# Side-chain replacements in a nanobody directed at a bacterial cupin

## The starting interface

The target is a bacterial cupin domain-containing protein, and the binder is a nanobody (VHH). All effects on binding described here, like the structures themselves, come from computational prediction and not from experiment.

Target sequence: MESFVVKRNACSHHEIFPGVHIYTAAGEAMMLSLVEFDPGAVVESHSHPHEQVGLLLEGELTFTIGDHQETVQPGDMWRIPGGVVHSAVAGDQPVKALDVFHPIREDYL

Starting nanobody: QVQLQESGGGLVQAGGSLRLSCAVSGITFSKFDMYWYRQAPGKQRELVAIIGSRGRTYYADSAKGRFTISRDNTKNTVYLQMDNLKPEDTAVYYCNAMYLPADYWGQGTQVTVSS

This is the structural model for those sequences.
């Protein structure tokens, strides 16, 4: 780790699905991923062994986690155990969310 | 055409060792995090180990201290060294290559540990 503070312009950037952008930084065990969705953008159904928790910062996001579906509002949080299939759909406004992964996802660096 | 081909499985007595290999073609291997999973009959597929694109490793509790994941980017191959095998390690072992949205799986190799 070169510095304790990772400035926004130093975060790694990936477009993981059309209109879904992540900005990431990682320590030893945990990774932060700031997620920006274009209106209507979709994180397609997938799973990974990493535990994922997060919160919604702006906009409206509809999660499907396993067989449960729920629309979340700013300030709402989620916890997705490793291995659980999930997807998300942004509403008709831009969305910002923050995810935390453990262990880190080096494919996101 | 992306291919992941596991090998090195077989029958072994408890306490023994096996080394699994997964040869990967059709992708830029160095970009992918690599995973070993296993699935015993009637059970859900479970994570065994991760080796990231930059070489960081992570082990499920059941594998810690007994299994070692490694990768050789020059051979496009990921390995799982399994030591001190137990009957409960009996399963089909699958390798997985992930660089979302890409998510590729092998067909699996059987490991059977007799008591």
């Amino acid at each position: 780790m070169e510095s304790f503070v990772v400035k926004r312009n130093a975060c790694s950037h990936h477009e993981i699905f059309p209109g879904v952008h992540i900005y990431t930084a990682a320590g030893e065990a945990m990774m932060l991923s700031l997620v920006e969705f274009d209106p209507g953008a979709v994180v397609e159904s997938h799973s990974h062994p990493h535990e994922q928790v997060g919160l919604l910062l702006e906009g409206e996001l509809t999660f499907t986690i396993g067989d449960h579906q729920e629309t979340v509002q700013p300030g709402d949080m989620w916890r997705i155990p490793g291995g659980v299939v999930h997807s998300a759909v942004a509403g008709d406004q831009p969305v910002k969310a923050l995810d935390v992964f453990h262990p880190i996802r080096e494919d996101y660096l | 055409q992306v291919q992941l081909q596991e090998s090195g499985g077989g029958l072994v007595q408890a306490g023994g060792s096996l080394r699994l290999s997964c040869a990967v073609s059709g992708i830029t291997f160095s970009k992918f995090d690599m995973y070993w999973y296993r699935q015993a009959p009637g059970k859900q597929r479970e994570l065994v180990a991760i080796i990231g694109s930059r070489g960081r490793t992570y082990y499920a509790d059941s594998a810690k201290g007994r299994f070692t994941i490694s990768r050789d980017n020059t051979k496009n191959t990921v390995y799982l060294q399994m030591d001190n095998l137990k009957p409960e390690d009996t399963a089909v072992y699958y390798c997985n290559a992930m660089y979302l949205p890409a998510d590729y799986w092998g067909q699996g190799t059987q490991v059977t540990v007799s008591s």

Residues are numbered sequentially along each chain, without an antibody numbering scheme. The nanobody sits against the target's C-terminal segment, where Glu106, Asp107 and Tyr108 form a short helix. Its CDR2 residues Ser53 to Arg56 hydrogen-bond to target Glu106, while Asp33 of CDR1 bonds to the helix backbone and Tyr58 rests on target Pro103.

Nearby, binder Tyr35 and framework Leu47 cover Pro49 in a target loop. CDR3 runs from Met98 to Pro101, touching target His48, Asp107, His46 and Phe17 in turn. Each round is compared with the baseline, the best design up to that point.

## CDR1 and CDR2 around the short helix

Round 1 combines Y35E/R54Y/R56K. Binder Tyr35 lies against target Pro49 and His50, Arg54 contacts Glu106 and Leu109, and Arg56 forms a salt bridge with Glu28 and touches Ile104. Predicted affinity decreases sharply, and the starting design remains the baseline. The variant has no reliable pose, so its contacts are unknown. Putting a charge beside Pro49 may be costly, but the three replacements cannot be separated.

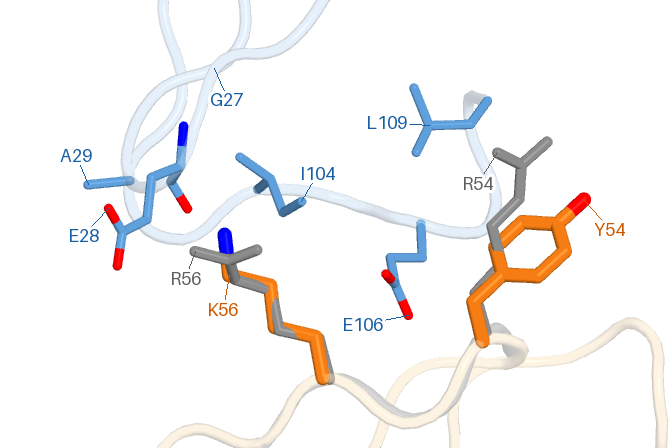
R54Y and R56K overlaid on the earlier pose near target Glu28, Ile104, Glu106 and Leu109, with old side chains in gray, new ones in orange and target residues in blue. Each close-up shows one of several predicted models, with close polar atoms joined by dashes; only those that persist from model to model count as bonds in the text.

In round 2, S53Y replaces the CDR2 serine that hydrogen-bonds to the backbone of target Glu106. The result is a large predicted loss. The complex cannot be modelled with confidence, but tyrosine holds its hydroxyl much farther out than serine does, and its ring probably has no room so near the helix.

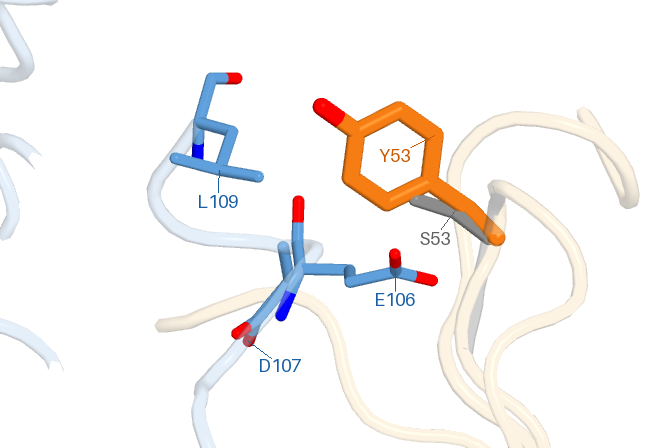
S53Y superposed on the earlier pose, beside target Glu106, Asp107 and Leu109.

Round 3 tests D33S in CDR1. Binder Asp33 bonds to the backbone of target Glu106 and Asp107, while lying close to their negative charges. Computed binding goes down, and the pose becomes uncertain. Serine removes the like-charge pairing, but a carboxylate is well suited to the exposed backbone NH groups at the start of a helix. That benefit appears to outweigh the repulsion.

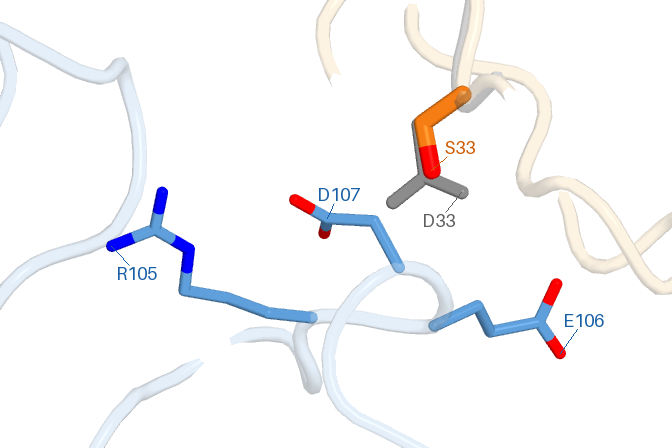
D33S with target Arg105, Glu106 and Asp107.

Round 4 applies S53F to the serine bonded to the target's Glu106 backbone. This variant ranks far lower than the baseline and yields no dependable pose. Phenylalanine has nearly the bulk of tyrosine and no hydroxyl, so both results point to a cramped, polar site.

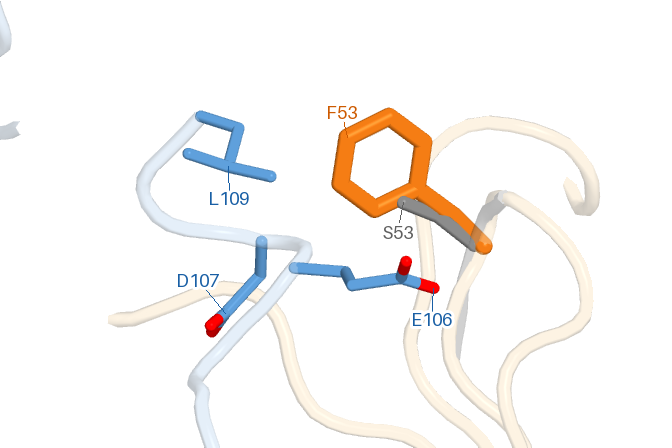
S53F placed on the earlier pose, near target Glu106, Asp107 and Leu109.

Round 5 introduces D33H, exchanging the carboxylate that meets the backbone of target Glu106 and Asp107 for an imidazole. The replacement is expected to reduce affinity greatly. No trustworthy arrangement emerges, but the larger ring presumably cannot reproduce aspartate's hydrogen-bond geometry. Neither serine nor histidine, then, gains from removing the negative charge.

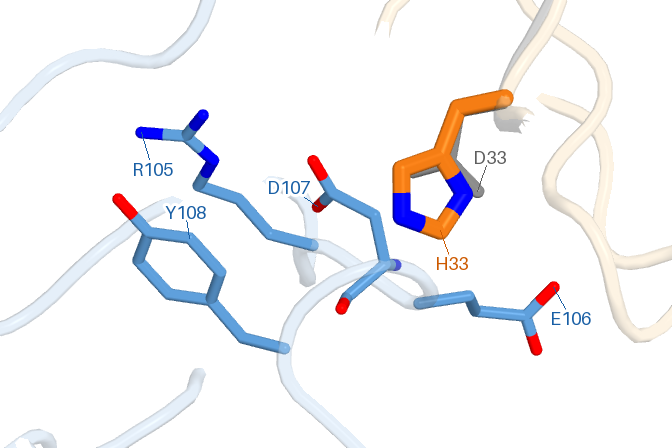
D33H overlaid on the earlier pose, with target Arg105 to Tyr108.

In round 6, G52R adds a long, positive side chain to a CDR2 glycine that only grazes target Glu106. Predicted affinity decreases steeply, and the binder's placement is unresolved. Arginine might seem a natural partner for the acidic helix, but the slight contact made by glycine may conceal a space too narrow for it.

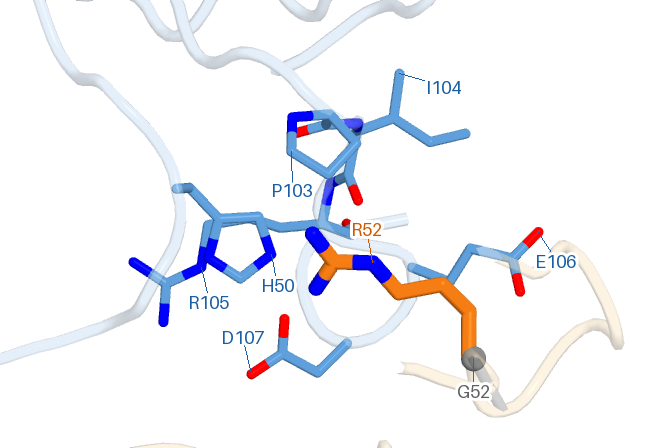
G52R superposed on the earlier pose, among target His50 and Pro103 to Asp107.

Round 7 makes F32Y at a CDR1 position with no persistent target contact. Computed binding goes up, and this variant becomes the baseline. Tyr32 does not engage the target consistently either, so the contacts offer no explanation. An indirect effect on the loop that carries Asp33 is possible.

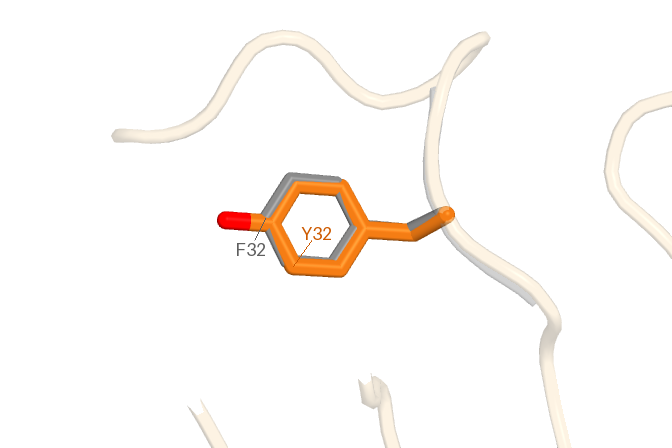
F32Y, with no target residue near enough to be drawn.

Round 8 examines R54T. Binder Arg54 bonds to target Glu106 through its backbone and lies against both Glu106 and Leu109. The variant ranks lower and is set aside.

Thr54 keeps the backbone bond and adds a side-chain bond to Glu106, but it does not reach Leu109. Its neighbors also change: binder Gly55 and Arg56 lose their backbone bonds to Glu106, Ser53 trades its side-chain bond for one from its backbone, and Arg56 gains a bond to the backbone of target Gly27. The new bonds apparently do not repay the lost packing and the loosened hold on Glu106.

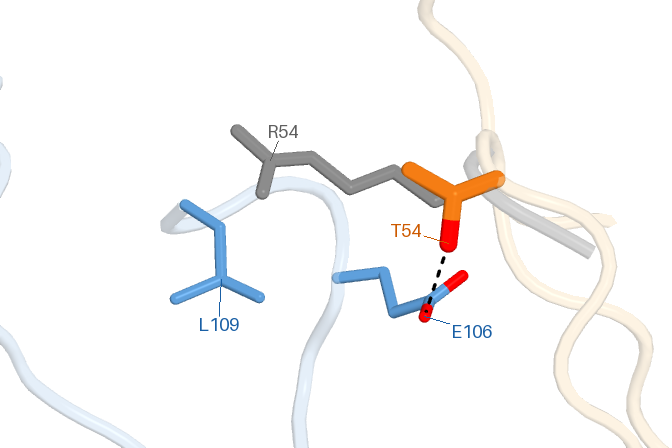
R54T beside target Glu106 and Leu109.

In round 9, G52L puts a branched, nonpolar group on the glycine at the edge of target Glu106. A large predicted loss follows, again without a well-defined complex. Since leucine and arginine differ in chemistry yet fare alike, the likely problem is bulk, or a backbone shape that needs glycine.

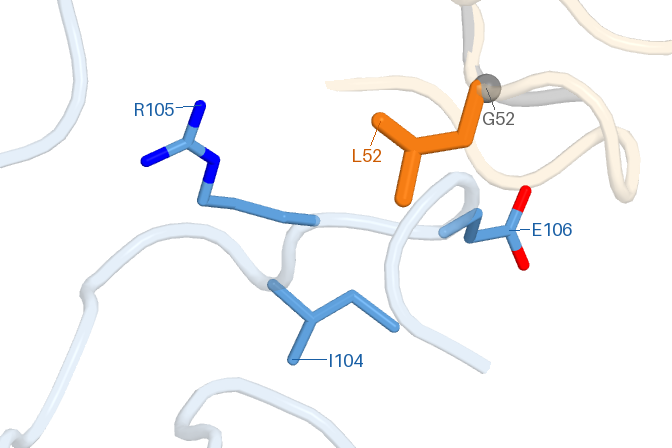
G52L placed on the earlier pose, near target Ile104, Arg105 and Glu106.

## CDR3 and the CDR2 turn

Round 10 combines G55V/Y99G/L100M. Binder Gly55 makes a backbone hydrogen bond to target Glu106, while in CDR3 Tyr99 rests on Asp107 and Leu100 on His46. Computed binding goes down markedly, and no pose can be assigned with confidence. Valine could strain the CDR2 turn, and glycine removes the ring that covers Asp107, but no single replacement can be blamed.

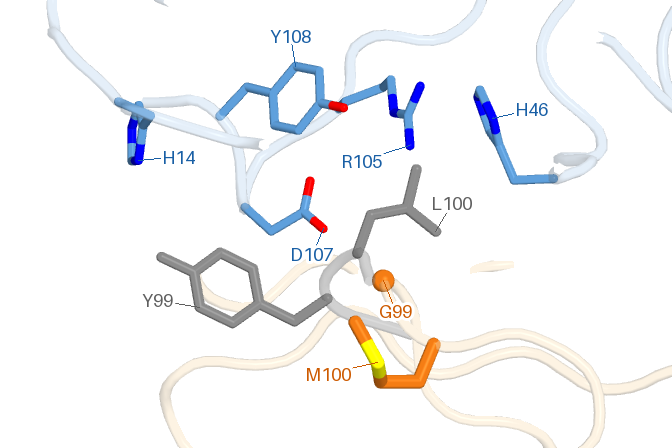
Y99G and L100M overlaid on the earlier pose, with target His14, His46, Asp107 and Tyr108.

Round 11 tests M98K at the CDR3 methionine that touches target His48. Predicted affinity decreases substantially, and the modelled complex is unreliable. Lysine is similarly long and flexible but ends in a charge, which may be poorly tolerated where a nonpolar chain meets this target loop.

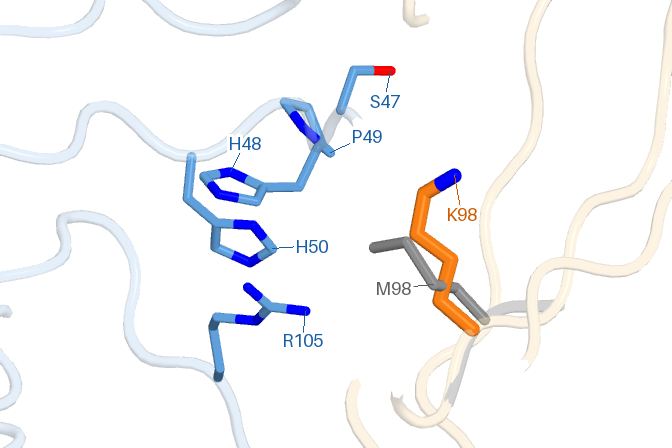
M98K near target Ser47 to His50 and Arg105.

Round 12 brings together T28I/R56T/Y99F. Binder Thr28 in CDR1 has no lasting target contact, and Tyr99 rests on target Asp107. Arg56 makes a salt bridge to Glu28, bonds to that residue's backbone, lies against Ile104 and Glu106, and bonds to Glu106 through its own backbone. Together the replacements give a predicted gain, and all three enter the baseline.

Thr56 gives up Glu28 and Ile104, but it keeps the backbone bond to Glu106 and adds another from its hydroxyl. Phe99 touches target Tyr108 as well as Asp107, while Ile28 still makes no regular contact. Either interface change could contribute, and the credit cannot be divided. The salt bridge to Glu28 is evidently dispensable in this combination.

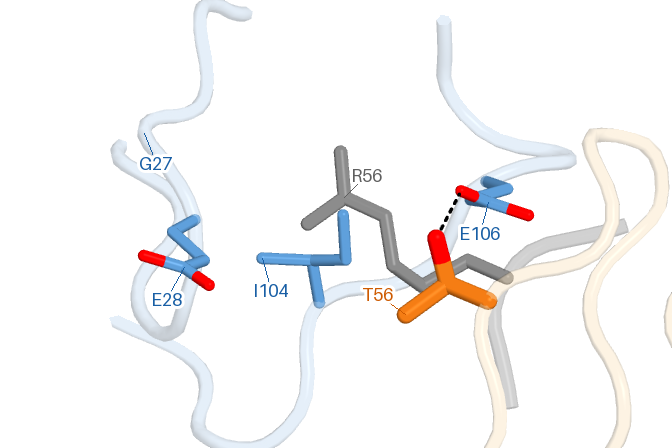
R56T with target Gly27, Glu28, Ile104 and Glu106.

In round 13, T56I alters the threonine that bonds to target Glu106 through both backbone and side chain. The change is expected to reduce affinity, so Thr56 stays. Ile56 preserves the backbone bond, but its side chain merely packs against the glutamate. Both residues are beta-branched, which suggests that the hydroxyl is what makes threonine useful here.

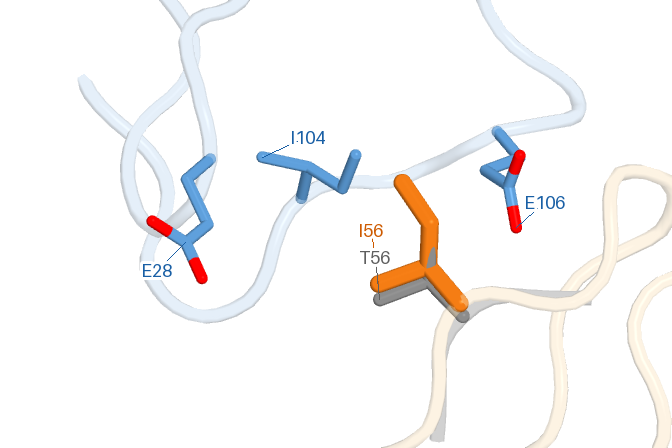
T56I near target Glu28, Ile104 and Glu106.

Round 14 makes M98H, replacing the methionine that meets target His48 in the starting pose. The design ranks much lower, and its binding geometry is uncertain. Taken with the lysine result, this suggests that position 98 prefers a flexible, nonpolar chain to a polar one, whether for the contact itself or to support CDR3.

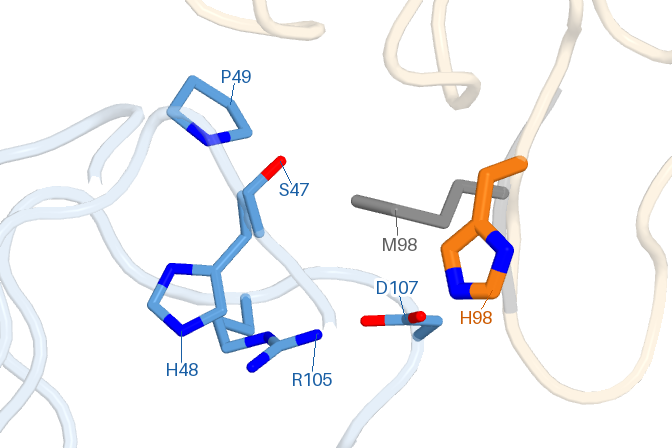
M98H with target Ser47, His48, Pro49, Arg105 and Asp107.

Round 15 combines S53H/T56R/F99R. Binder Ser53 and Thr56 both hydrogen-bond to target Glu106, and Phe99 lies on Asp107 and Tyr108. The predicted loss is large, with no credible pose to inspect. Arg56 was tolerated in earlier baselines, whereas rings at position 53 were not, so His53 is a plausible cause. Losing the Thr56 hydroxyl and the aromatic ring at 99 may also matter.

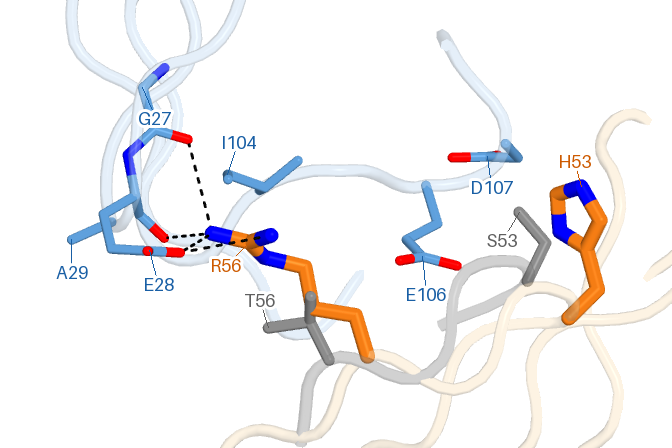
S53H and T56R near target Glu28, Ile104, Glu106 and Asp107.

## The faces toward Pro49, Leu109 and Phe17

Round 16 applies Y35K to the CDR1 tyrosine covering target Pro49 and His50. Computed binding goes down sharply, and the pose is poorly defined. Aromatic rings stack well on proline, and lysine probably cannot supply an equivalent flat surface. The same loss may have contributed in round 1, where glutamate occupied this position.

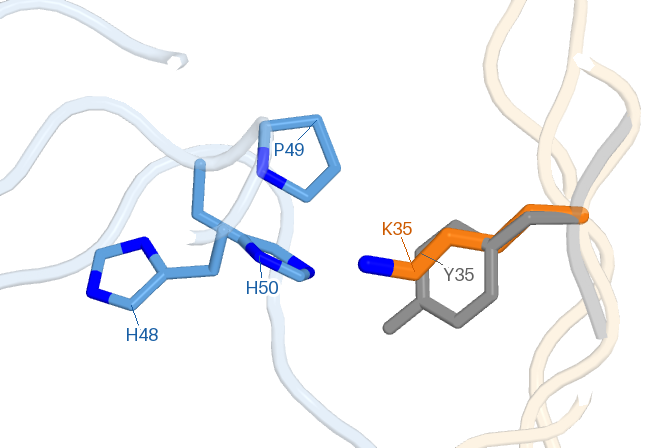
Y35K superposed on the earlier pose, beside target His48, Pro49 and His50.

In round 17, R54F replaces the CDR2 arginine that lies along target Glu106 and Leu109. Predicted affinity decreases greatly, and the model does not settle on a pose. A nonpolar ring might be expected to suit Leu109, but arginine offers a flexible hydrocarbon stem together with a positive tip near the acidic helix. Neither phenylalanine nor threonine provides that combination, which may explain both results.

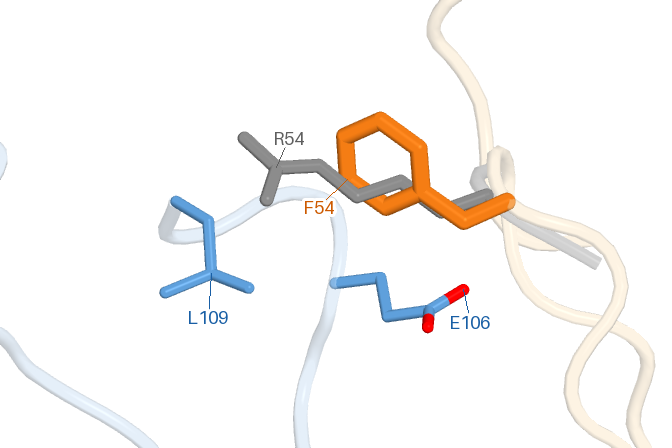
R54F placed on the earlier pose, with target Glu106 and Leu109.

Round 18 tests P101T in CDR3, where the baseline's proline only brushes target Ile16 and Phe17. The replacement brings a large predicted gain and is kept. Thr101 packs against Phe17, and binder Leu100 leaves target His46 to contact His14 and Tyr108, while forming a backbone hydrogen bond to Asp107. Removing proline's backbone restraint probably lets CDR3 settle into a better position, so much of the benefit may come through the neighboring residue.

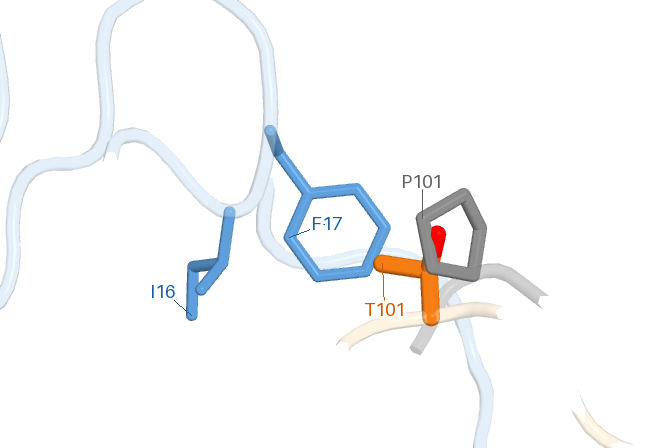
P101T beside target Ile16 and Phe17.

## What the target favors

The best design carries T28I/F32Y/R56T/Y99F/P101T. It ranks far higher than the starting nanobody, and its interface is predicted with confidence.

Final nanobody: QVQLQESGGGLVQAGGSLRLSCAVSGIIFSKYDMYWYRQAPGKQRELVAIIGSRGTTYYADSAKGRFTISRDNTKNTVYLQMDNLKPEDTAVYYCNAMFLTADYWGQGTQVTVSS

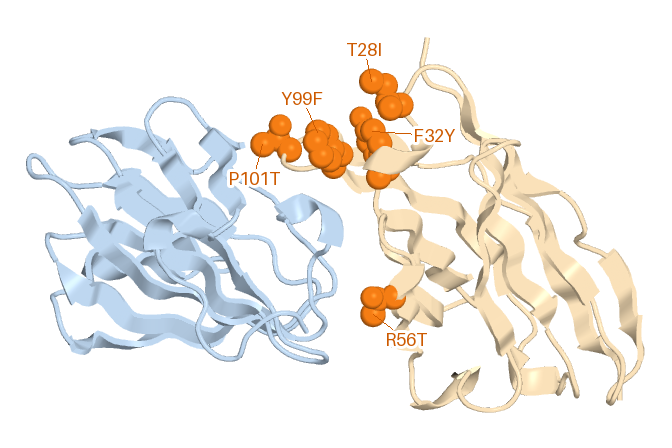
The whole final complex, with the target in pale blue, the binder in pale orange and side chains that differ from the start as orange spheres.

The predictions favor a binder built around target Glu106 and Asp107. Binder residues 53 to 56 hold Glu106 through backbone hydrogen bonds, supported by the hydroxyl of Thr56. This loop does best with glycine at 52, a small serine at 53 and arginine at 54 reaching Leu109, while Gly55 is retained but never tested alone. Aspartate is preferred at 33 for its bonds to the helix backbone, despite the nearby negative charges.

Around this polar center, the models favor aromatic and nonpolar packing. Binder Tyr35, Tyr37 and Leu47 cover target Pro49, Tyr58 meets Pro103, and Phe99 lies on Asp107. Threonine outperforms proline at 101, touching Phe17 while Leu100 reaches His14 and Tyr108. Methionine at 98 and tyrosine at 32 are also preferred, although neither has a steady target contact in the final model.

The changes predicted to weaken binding are bulk at 52 or 53, removal of the carboxylate at 33, a short or aromatic residue at 54, isoleucine in place of Thr56, lysine at 35, and lysine or histidine at 98. Although the helix is acidic, no variant that adds positive charge ranks higher, and the predictions instead favor a close fit and well-placed hydrogen bonds.